# Design review: a minibinder against a DUF559 domain-containing protein

The target was a DUF559 domain-containing protein from Alphaproteobacteria.

Target sequence: MSLPEVKLWRVLRQRPEGLKFRRQHPCGPYVADFYCHEARLVIEVDGEAHNRGNSPQRDEQRDDWFSAKGLTVLRIPAVAILNELDAAVMGIMTTAKGQIGED

Starting binder sequence: NDFEKIKKILEKAFRYLVRDFKEYGDDVDEEIKEFKEMVDDMIESLEIDISDPENKKAYKKYKKEMIKAFKKIEKKLKKLKKKKKKKKKKKKQ

Predicted starting complex, target first:
């Protein structure tokens, strides 16, 4: 795991507000950086290596696959995790609670 | 081949699931169910991987072994929980 992923996992592994997160979780043909099953939420850390060579078409194909499976994808810039970890965690928790509350 | 590619991913994911299960003591049946769904989704999305009889046989064996490993860990955790409850009872008395 990269440095941003390690920093984020240190928070998510403590199951904030009782939500269980997985790391490096296979989702079909893809591997999610983090995943919350209860919220059907995939979390991807976007860094320079992740964005290198990627096309909008490949991102759209991945998003379509996730959407067809009922999964929401939240992409977080690596710099936001490194520089504003508390805000990144708040965004994750707000999104996750919103997904669960819709049921 | 295609199975070998996903085998490494599945083994890494399994190690993380086991570490979390050991740490939190989650329901083993729910962990097995989530693991099976994860593996089946990957196999479905990589449609070529299971058409080969050798890959299909190896995949079935892998799933069976991982389920067995989960259940073995559950038995150990149940024994540890019983020991901890007995210690707490004696400590309160």
């Amino acid at each position: 795991m990269s440095l941003p992923e390690v920093k984020l996992w240190r928070v998510l592994r403590q199951r904030p507000e009782g939500l269980k997160f997985r790391r490096q979780h296979p989702c079909g043909p893809y591997v999610a950086d983090f995943y919350c099953h209860e919220a059907r939420l995939v979390i991807e850390v976007d860094g320079e290596a992740h964005n290198r060579g990627n096309s909008p078409q490949r991102d759209e194909q991945r998003d379509d696959w996730f959407s067809a499976k009922g999964l929401t994808v939240l992409r977080i810039p690596a710099v936001a995790i490194l520089n504003e970890l508390d805000a990144a965690v708040m965004g994750i928790m707000t999104t996750a609670k919103g997904q669960i509350g819709e049921d | 081949n295609d199975f070998e590619k996903i085998k490494k991913i599945l083994e890494k994911a399994f190690r993380y699931l086991v570490r979390d299960f050991k740490e939190y003591g989650d329901d083993v049946d729910e962990e097995i169910k989530e693991f099976k769904e994860m593996v089946d989704d990957m196999i479905e999305s990589l449609e070529i991987d299971i058409s080969d009889p050798e890959n299909k046989k190896a995949y079935k064996k892998y799933k069976k072994e991982m389920i067995k490993a989960f259940k073995k860990i559950e038995k150990k955790l149940k024994k540890l929980k019983k020991k901890k409850k007995k210690k707490k009872k004696k400590k309160k008395q």

All structures and binding outcomes described here came from prediction, and none was measured.

## 1. Aspartate 20 to glutamine

Asp20, in the binder's first helix, made only glancing contact with the target's Trp9, Phe21, Arg22 and Arg23. The binder with glutamine here was predicted to underperform the running best, at this point the starting design. It could not be placed reliably on the target. Removing a negative charge beside two arginines may have cost a useful attraction.

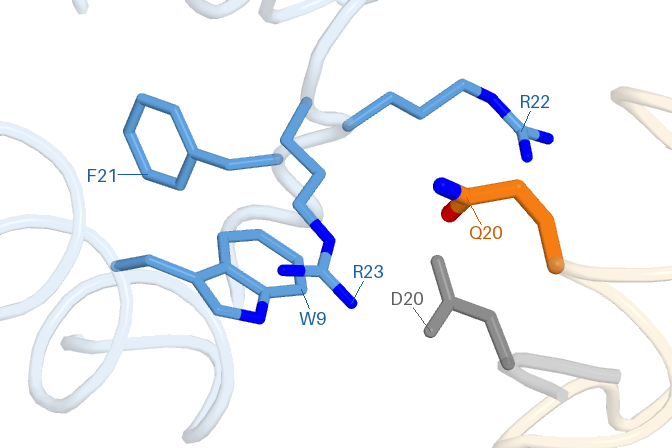
Aspartate 20 to glutamine, with the old side chain in gray, the new one in orange and target Trp9, Phe21, Arg22 and Arg23 in blue. Here and below, any dashes link polar atoms that lie close in one sampled model; some don't hold up in repeat predictions, and the text doesn't count them.

## 2. Aspartate 41 to serine

Asp41, in the binder's second helix, formed a salt bridge with target Lys69. If tested, the serine mutant was expected to come out level with the running best, and it was not kept. Ser41 hydrogen-bonded to the backbone of target Gly28, which perhaps offset the lost bridge.

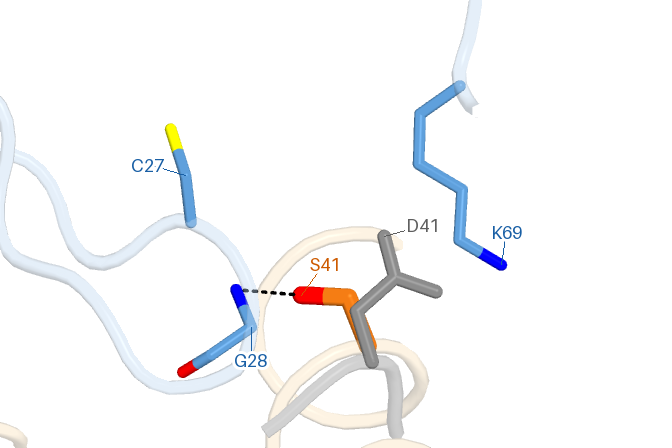
Aspartate 41 to serine, with target Cys27, Gly28 and Lys69.

## 3. Serine 45 to methionine

The binder's Ser45, in the second helix, rested against the target loop residues Gly28 and Pro29. The predicted effect of methionine on binding, judged against the running best, was a large reduction. No dependable complex emerged, suggesting that a long side chain did not fit so close to the loop.

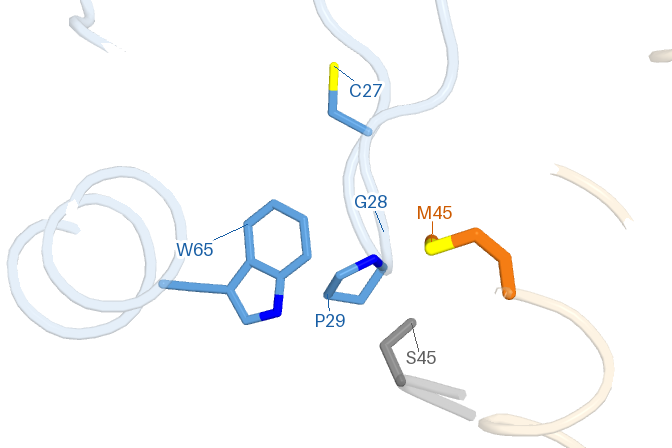
Serine 45 to methionine, overlaid on the earlier design's pose, with target Cys27, Gly28, Pro29 and Trp65.

## 4. Serine 45 to aspartate

This mutation put a short acid in place of the same serine, opposite target Gly28 and Pro29. It was computed to be unfavorable relative to the running best. The binding arrangement was uncertain. Aspartate is also larger than serine, and its charge may have been costly to bury.

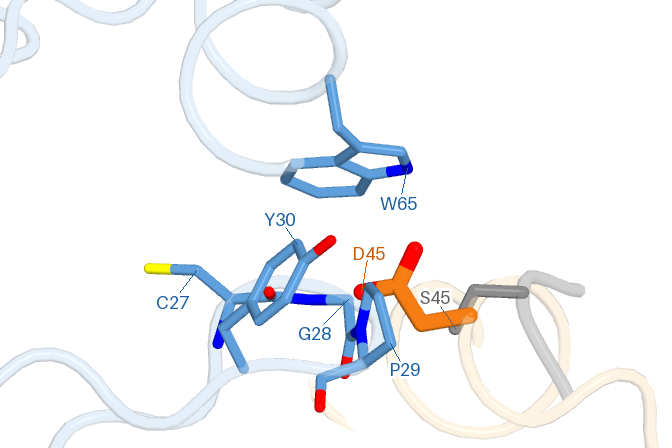
Serine 45 to aspartate, overlaid on the earlier design's pose, with target Gly28, Pro29, Tyr30 and Trp65.

## 5. Methionine 42 to serine

Met42, in the binder's second helix, lay against target Pro26. The binder with serine here was predicted to bind less well than the running best. Ser42 instead touched target Gly28 and hydrogen-bonded to its backbone, while binder Leu10 met target Pro26 and binder Tyr24 leaned on target Arg13. These gains apparently did not replace methionine's nonpolar cover of the proline ring.

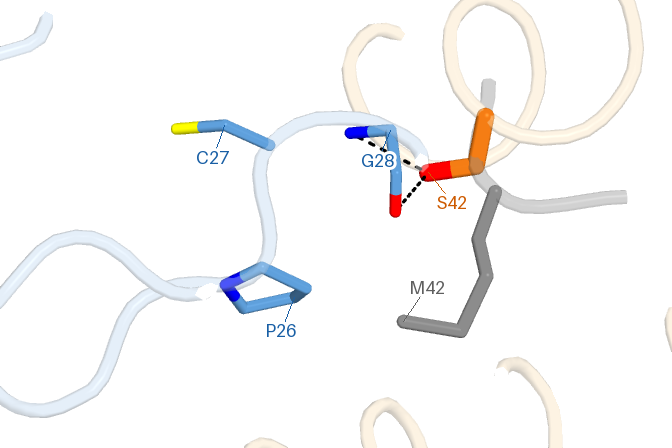
Methionine 42 to serine, with target Pro26, Cys27 and Gly28.

## 6. Glutamate 37 to phenylalanine

The binder's Glu37, in the second helix, only brushed target His37. In a test, the phenylalanine mutant was expected to fall behind the running best. Its position on the target was unresolved. A bulky, uncharged ring may have suited this largely basic surface less well than an acid.

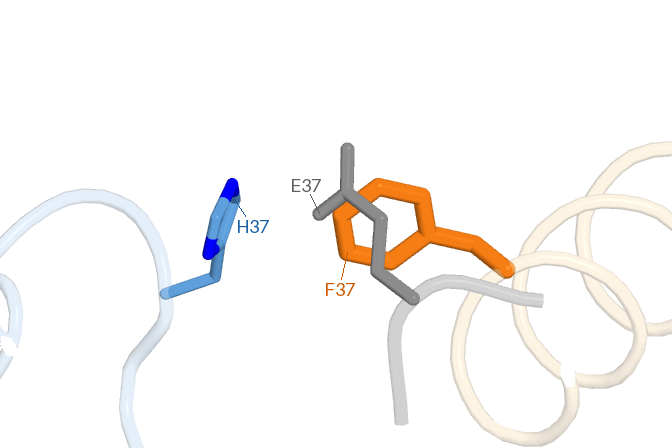
Glutamate 37 to phenylalanine, with target His37.

## 7. Lysine 85 to glutamate

Lys85, in the binder's third helix, had no lasting contact with the target. The modelled effect of glutamate here was an improvement in binding over the running best, and the mutation was carried forward. Glu85 made no stable contact either, so contacts did not explain the gain. Reducing the positive charge of the lysine-rich end of the binder possibly eased long-range repulsion from the basic site.

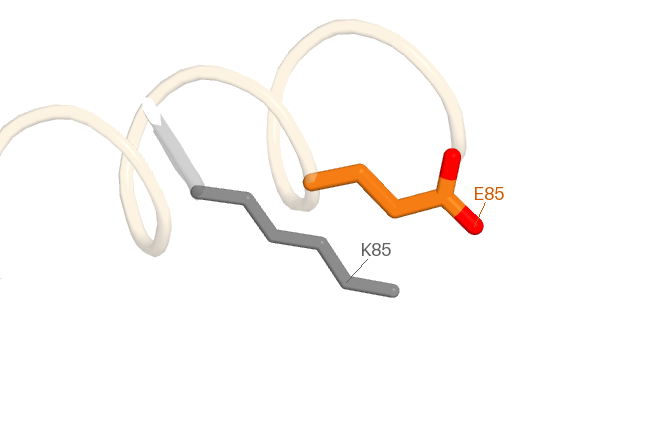
Lysine 85 to glutamate, with the old binder overlaid on the new pose and no target residue near enough to draw.

## 8. Glutamate 37 to leucine

In the new running best, binder Glu37 formed a salt bridge with target Arg40. Against that design, leucine was predicted to be strongly unfavorable. The mutant had no trustworthy placement. Both leucine and phenylalanine removed the acid, which pointed to charge as the useful property here.

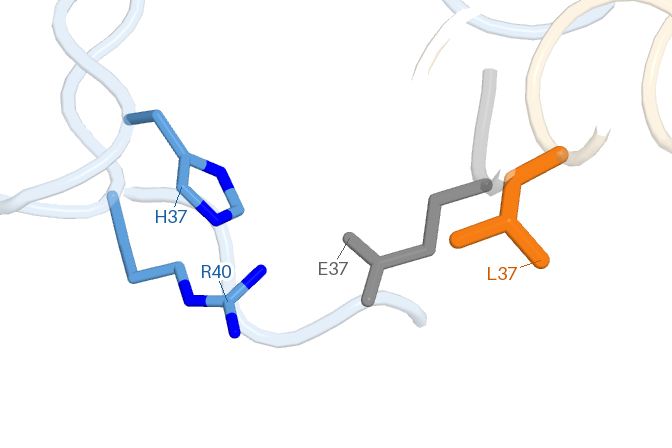
Glutamate 37 to leucine, with target His37 and Arg40.

## 9. Alanine 13 to serine

Ala13, in the binder's first helix, sat against target Pro26. The binder with serine here fell short of the running best in predicted binding. Ser13 kept the same contact, so no lost partner accounted for the result. A hydroxyl was probably less suitable than a plain methyl beside the nonpolar ring.

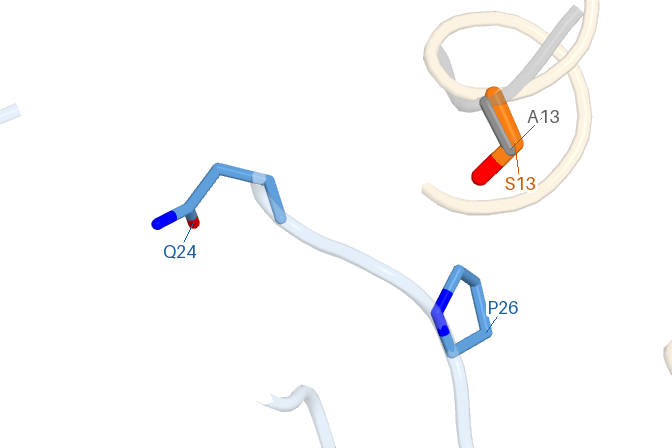
Alanine 13 to serine, with target Gln24 and Pro26.

## 10. Serine 45 to leucine

Leucine brought a branched, nonpolar side chain to where binder Ser45 met target Gly28 and Pro29. Its computed effect on binding, compared with the running best, was a large reduction. No convincing complex was found. Crowding again seemed likely, since leucine and methionine both cost more than the smaller aspartate.

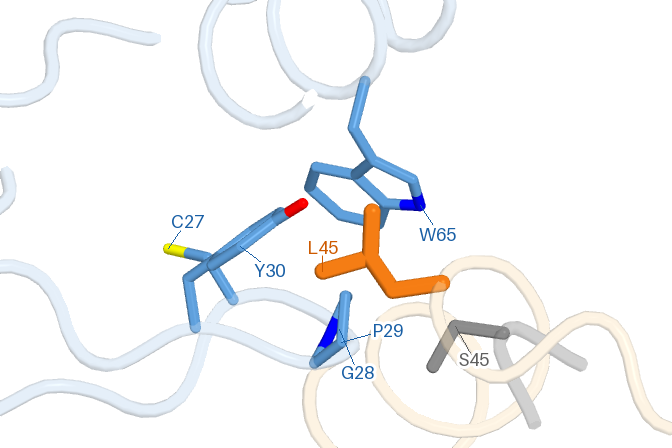
Serine 45 to leucine, overlaid on the earlier design's pose, with target Gly28, Pro29, Tyr30 and Trp65.

## 11. Lysine 8 to arginine

Lys8, in the binder's first helix, had no consistent partner on the target. If tested, the arginine mutant was expected to finish about even with the running best, so lysine stayed. Arg8 found no regular partner either, and an exchange that preserved the charge presumably changed little.

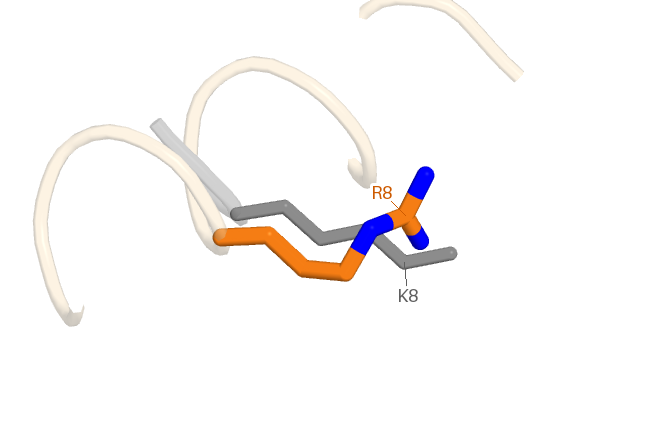
Lysine 8 to arginine, with no target residue near enough to draw.

## 12. Tyrosine 24 to aspartate

Tyr24, in the binder's first helix, hydrogen-bonded to the backbone of target Arg13 and lay against target Arg15. Aspartate was modelled as unfavorable compared with the running best. Asp24 formed a salt bridge with target Arg13. Elsewhere, binder Asp20 bridged to target Arg23, binder Glu34 pressed against target Arg22, and binder Glu37 hydrogen-bonded to target His37. The tyrosine's reach and ring were seemingly worth more than these additions.

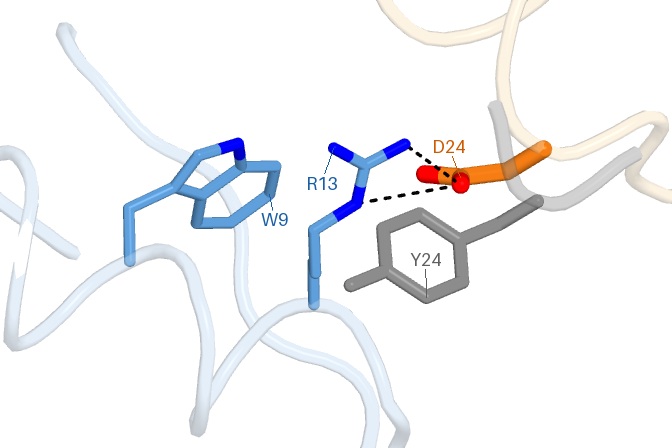
Tyrosine 24 to aspartate, with the old binder overlaid on the new pose beside target Trp9 and Arg13.

## 13. Lysine 12 to serine

The binder's Lys12, in the first helix, grazed target Gln24. The binder with serine here was predicted to underperform the running best. Ser12 had no persistent contact, but so small a loss hardly explained the result. Serine's weaker preference for helices may have contributed.

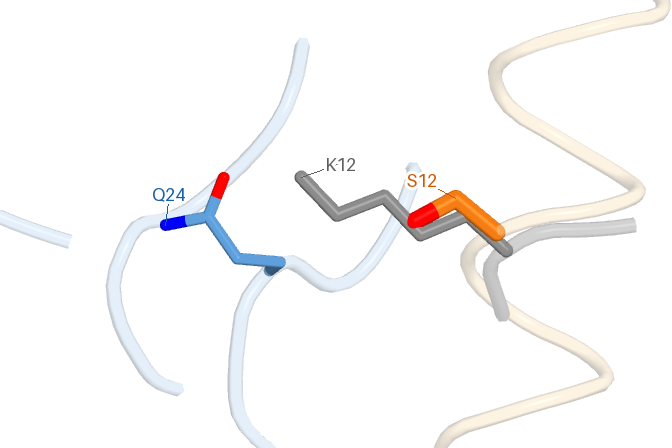
Lysine 12 to serine, with target Gln24.

## 14. Serine 45 to methionine, with Glu85 present

Methionine again replaced the serine facing target Gly28 and Pro29, now in the binder carrying Glu85. Were it tested, this mutant was expected to come out far behind the running best. It again lacked a reliable placement, consistent with local crowding that a distant charge change could not relieve.

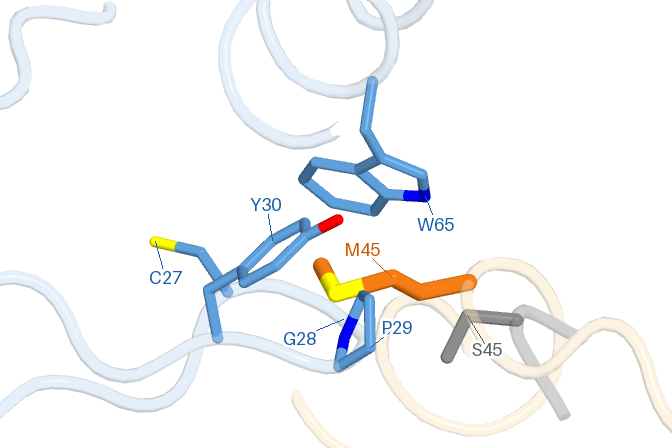
Serine 45 to methionine, overlaid on the earlier design's pose, with target Gly28, Pro29, Tyr30 and Trp65.

## 15. Leucine 17 to aspartate

In the running best, Leu17 of the first helix made only light contact with target Arg22. Judged against that design, the predicted effect of aspartate was a large reduction in binding. Asp17 formed a salt bridge with Arg22, and binder Asp20 gained contact with target Trp9 and a bridge to target Arg23. However, binder Ile9 left target Pro26, and binder Tyr24 lost its hold on target Arg15 and the Arg13 backbone, making a different hydrogen bond to Arg13. Leucine may have helped seat the helix so that those neighbors could engage.

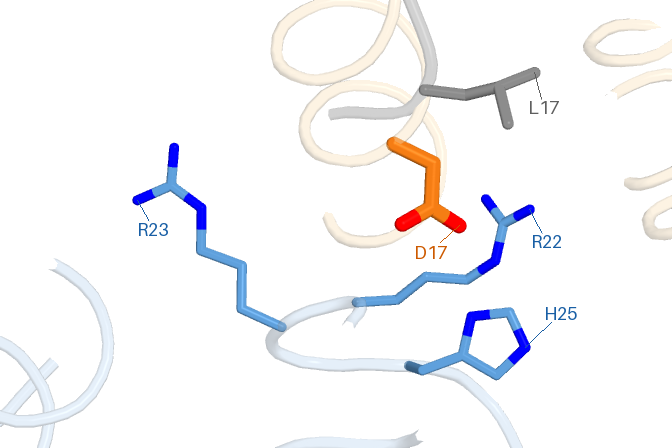
Leucine 17 to aspartate, with target Arg22, Arg23 and His25.

## 16. Glutamate 31 to aspartate

Glu31, in the binder's second helix, formed salt bridges with target Lys20 and Arg22. Aspartate was predicted to be strongly favorable relative to the running best, and it was kept. Asp31 retained both bridges, while binder Phe35 newly settled against target Arg22 and His25. The shorter acid probably let the helix come closer without giving up its charge pairing.

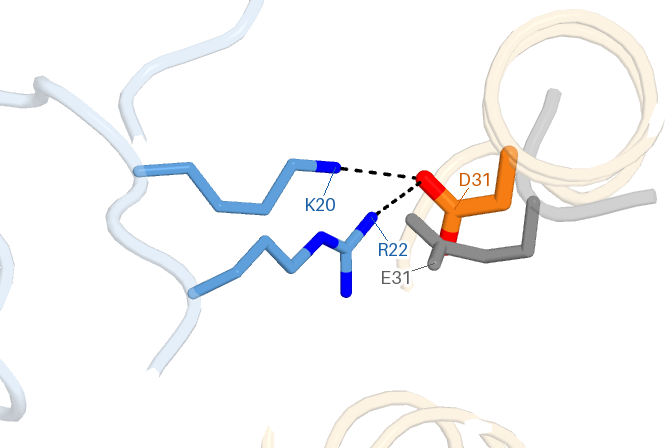
Glutamate 31 to aspartate, with target Lys20 and Arg22.

## The resulting design and what the predictions favored

The best design overall combined lysine 85 to glutamate with glutamate 31 to aspartate. It was predicted to bind far better than the starting design, and its interface was modelled with confidence.

Final binder sequence: NDFEKIKKILEKAFRYLVRDFKEYGDDVDEDIKEFKEMVDDMIESLEIDISDPENKKAYKKYKKEMIKAFKKIEKKLKKLKKKKEKKKKKKKQ

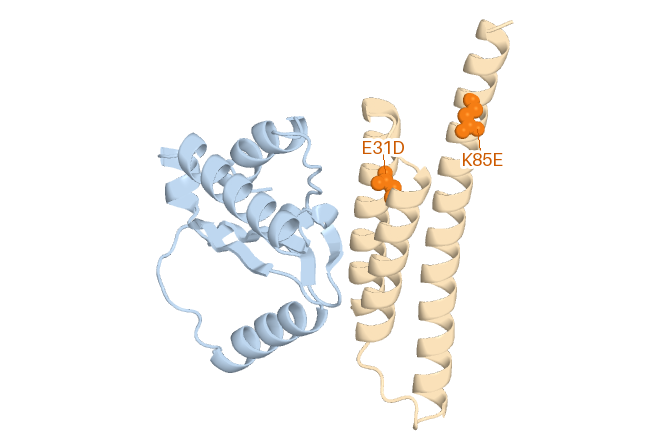
The whole final complex, with the target in pale blue, the binder in pale orange and the side chains that differ from the start as orange spheres.

The predictions favored a nonpolar patch around target Pro26, supplied by binder Ile9, Ala13, Met38 and Met42, with Phe35 nearby on target Arg22 and His25. Serine was unfavorable at binder positions 13 and 42, while the roles of Ile9, Phe35 and Met38 rested on modelled contacts alone. Elsewhere on the binder, the preferred residues were leucine at 17, tyrosine at 24 and a small serine at 45, where every larger replacement tried did worse.

Around that patch, the predictions favored acids facing the target's basic residues: binder Asp26 with target Arg15 and Lys20, Asp20 and Glu34 with target Arg22, Glu37 with target Arg40, and especially the short Asp31 with target Lys20 and Arg22. Binder Asp41 and Glu44 paired with target Lys69, although serine was tolerated at 41. Away from the interface, glutamate was preferred to lysine at binder position 85. The predictions argued against removing the binder's acids at 20 and 37, placing serine at 12, adding bulk at 45, or trading Leu17 or Tyr24 for another salt bridge.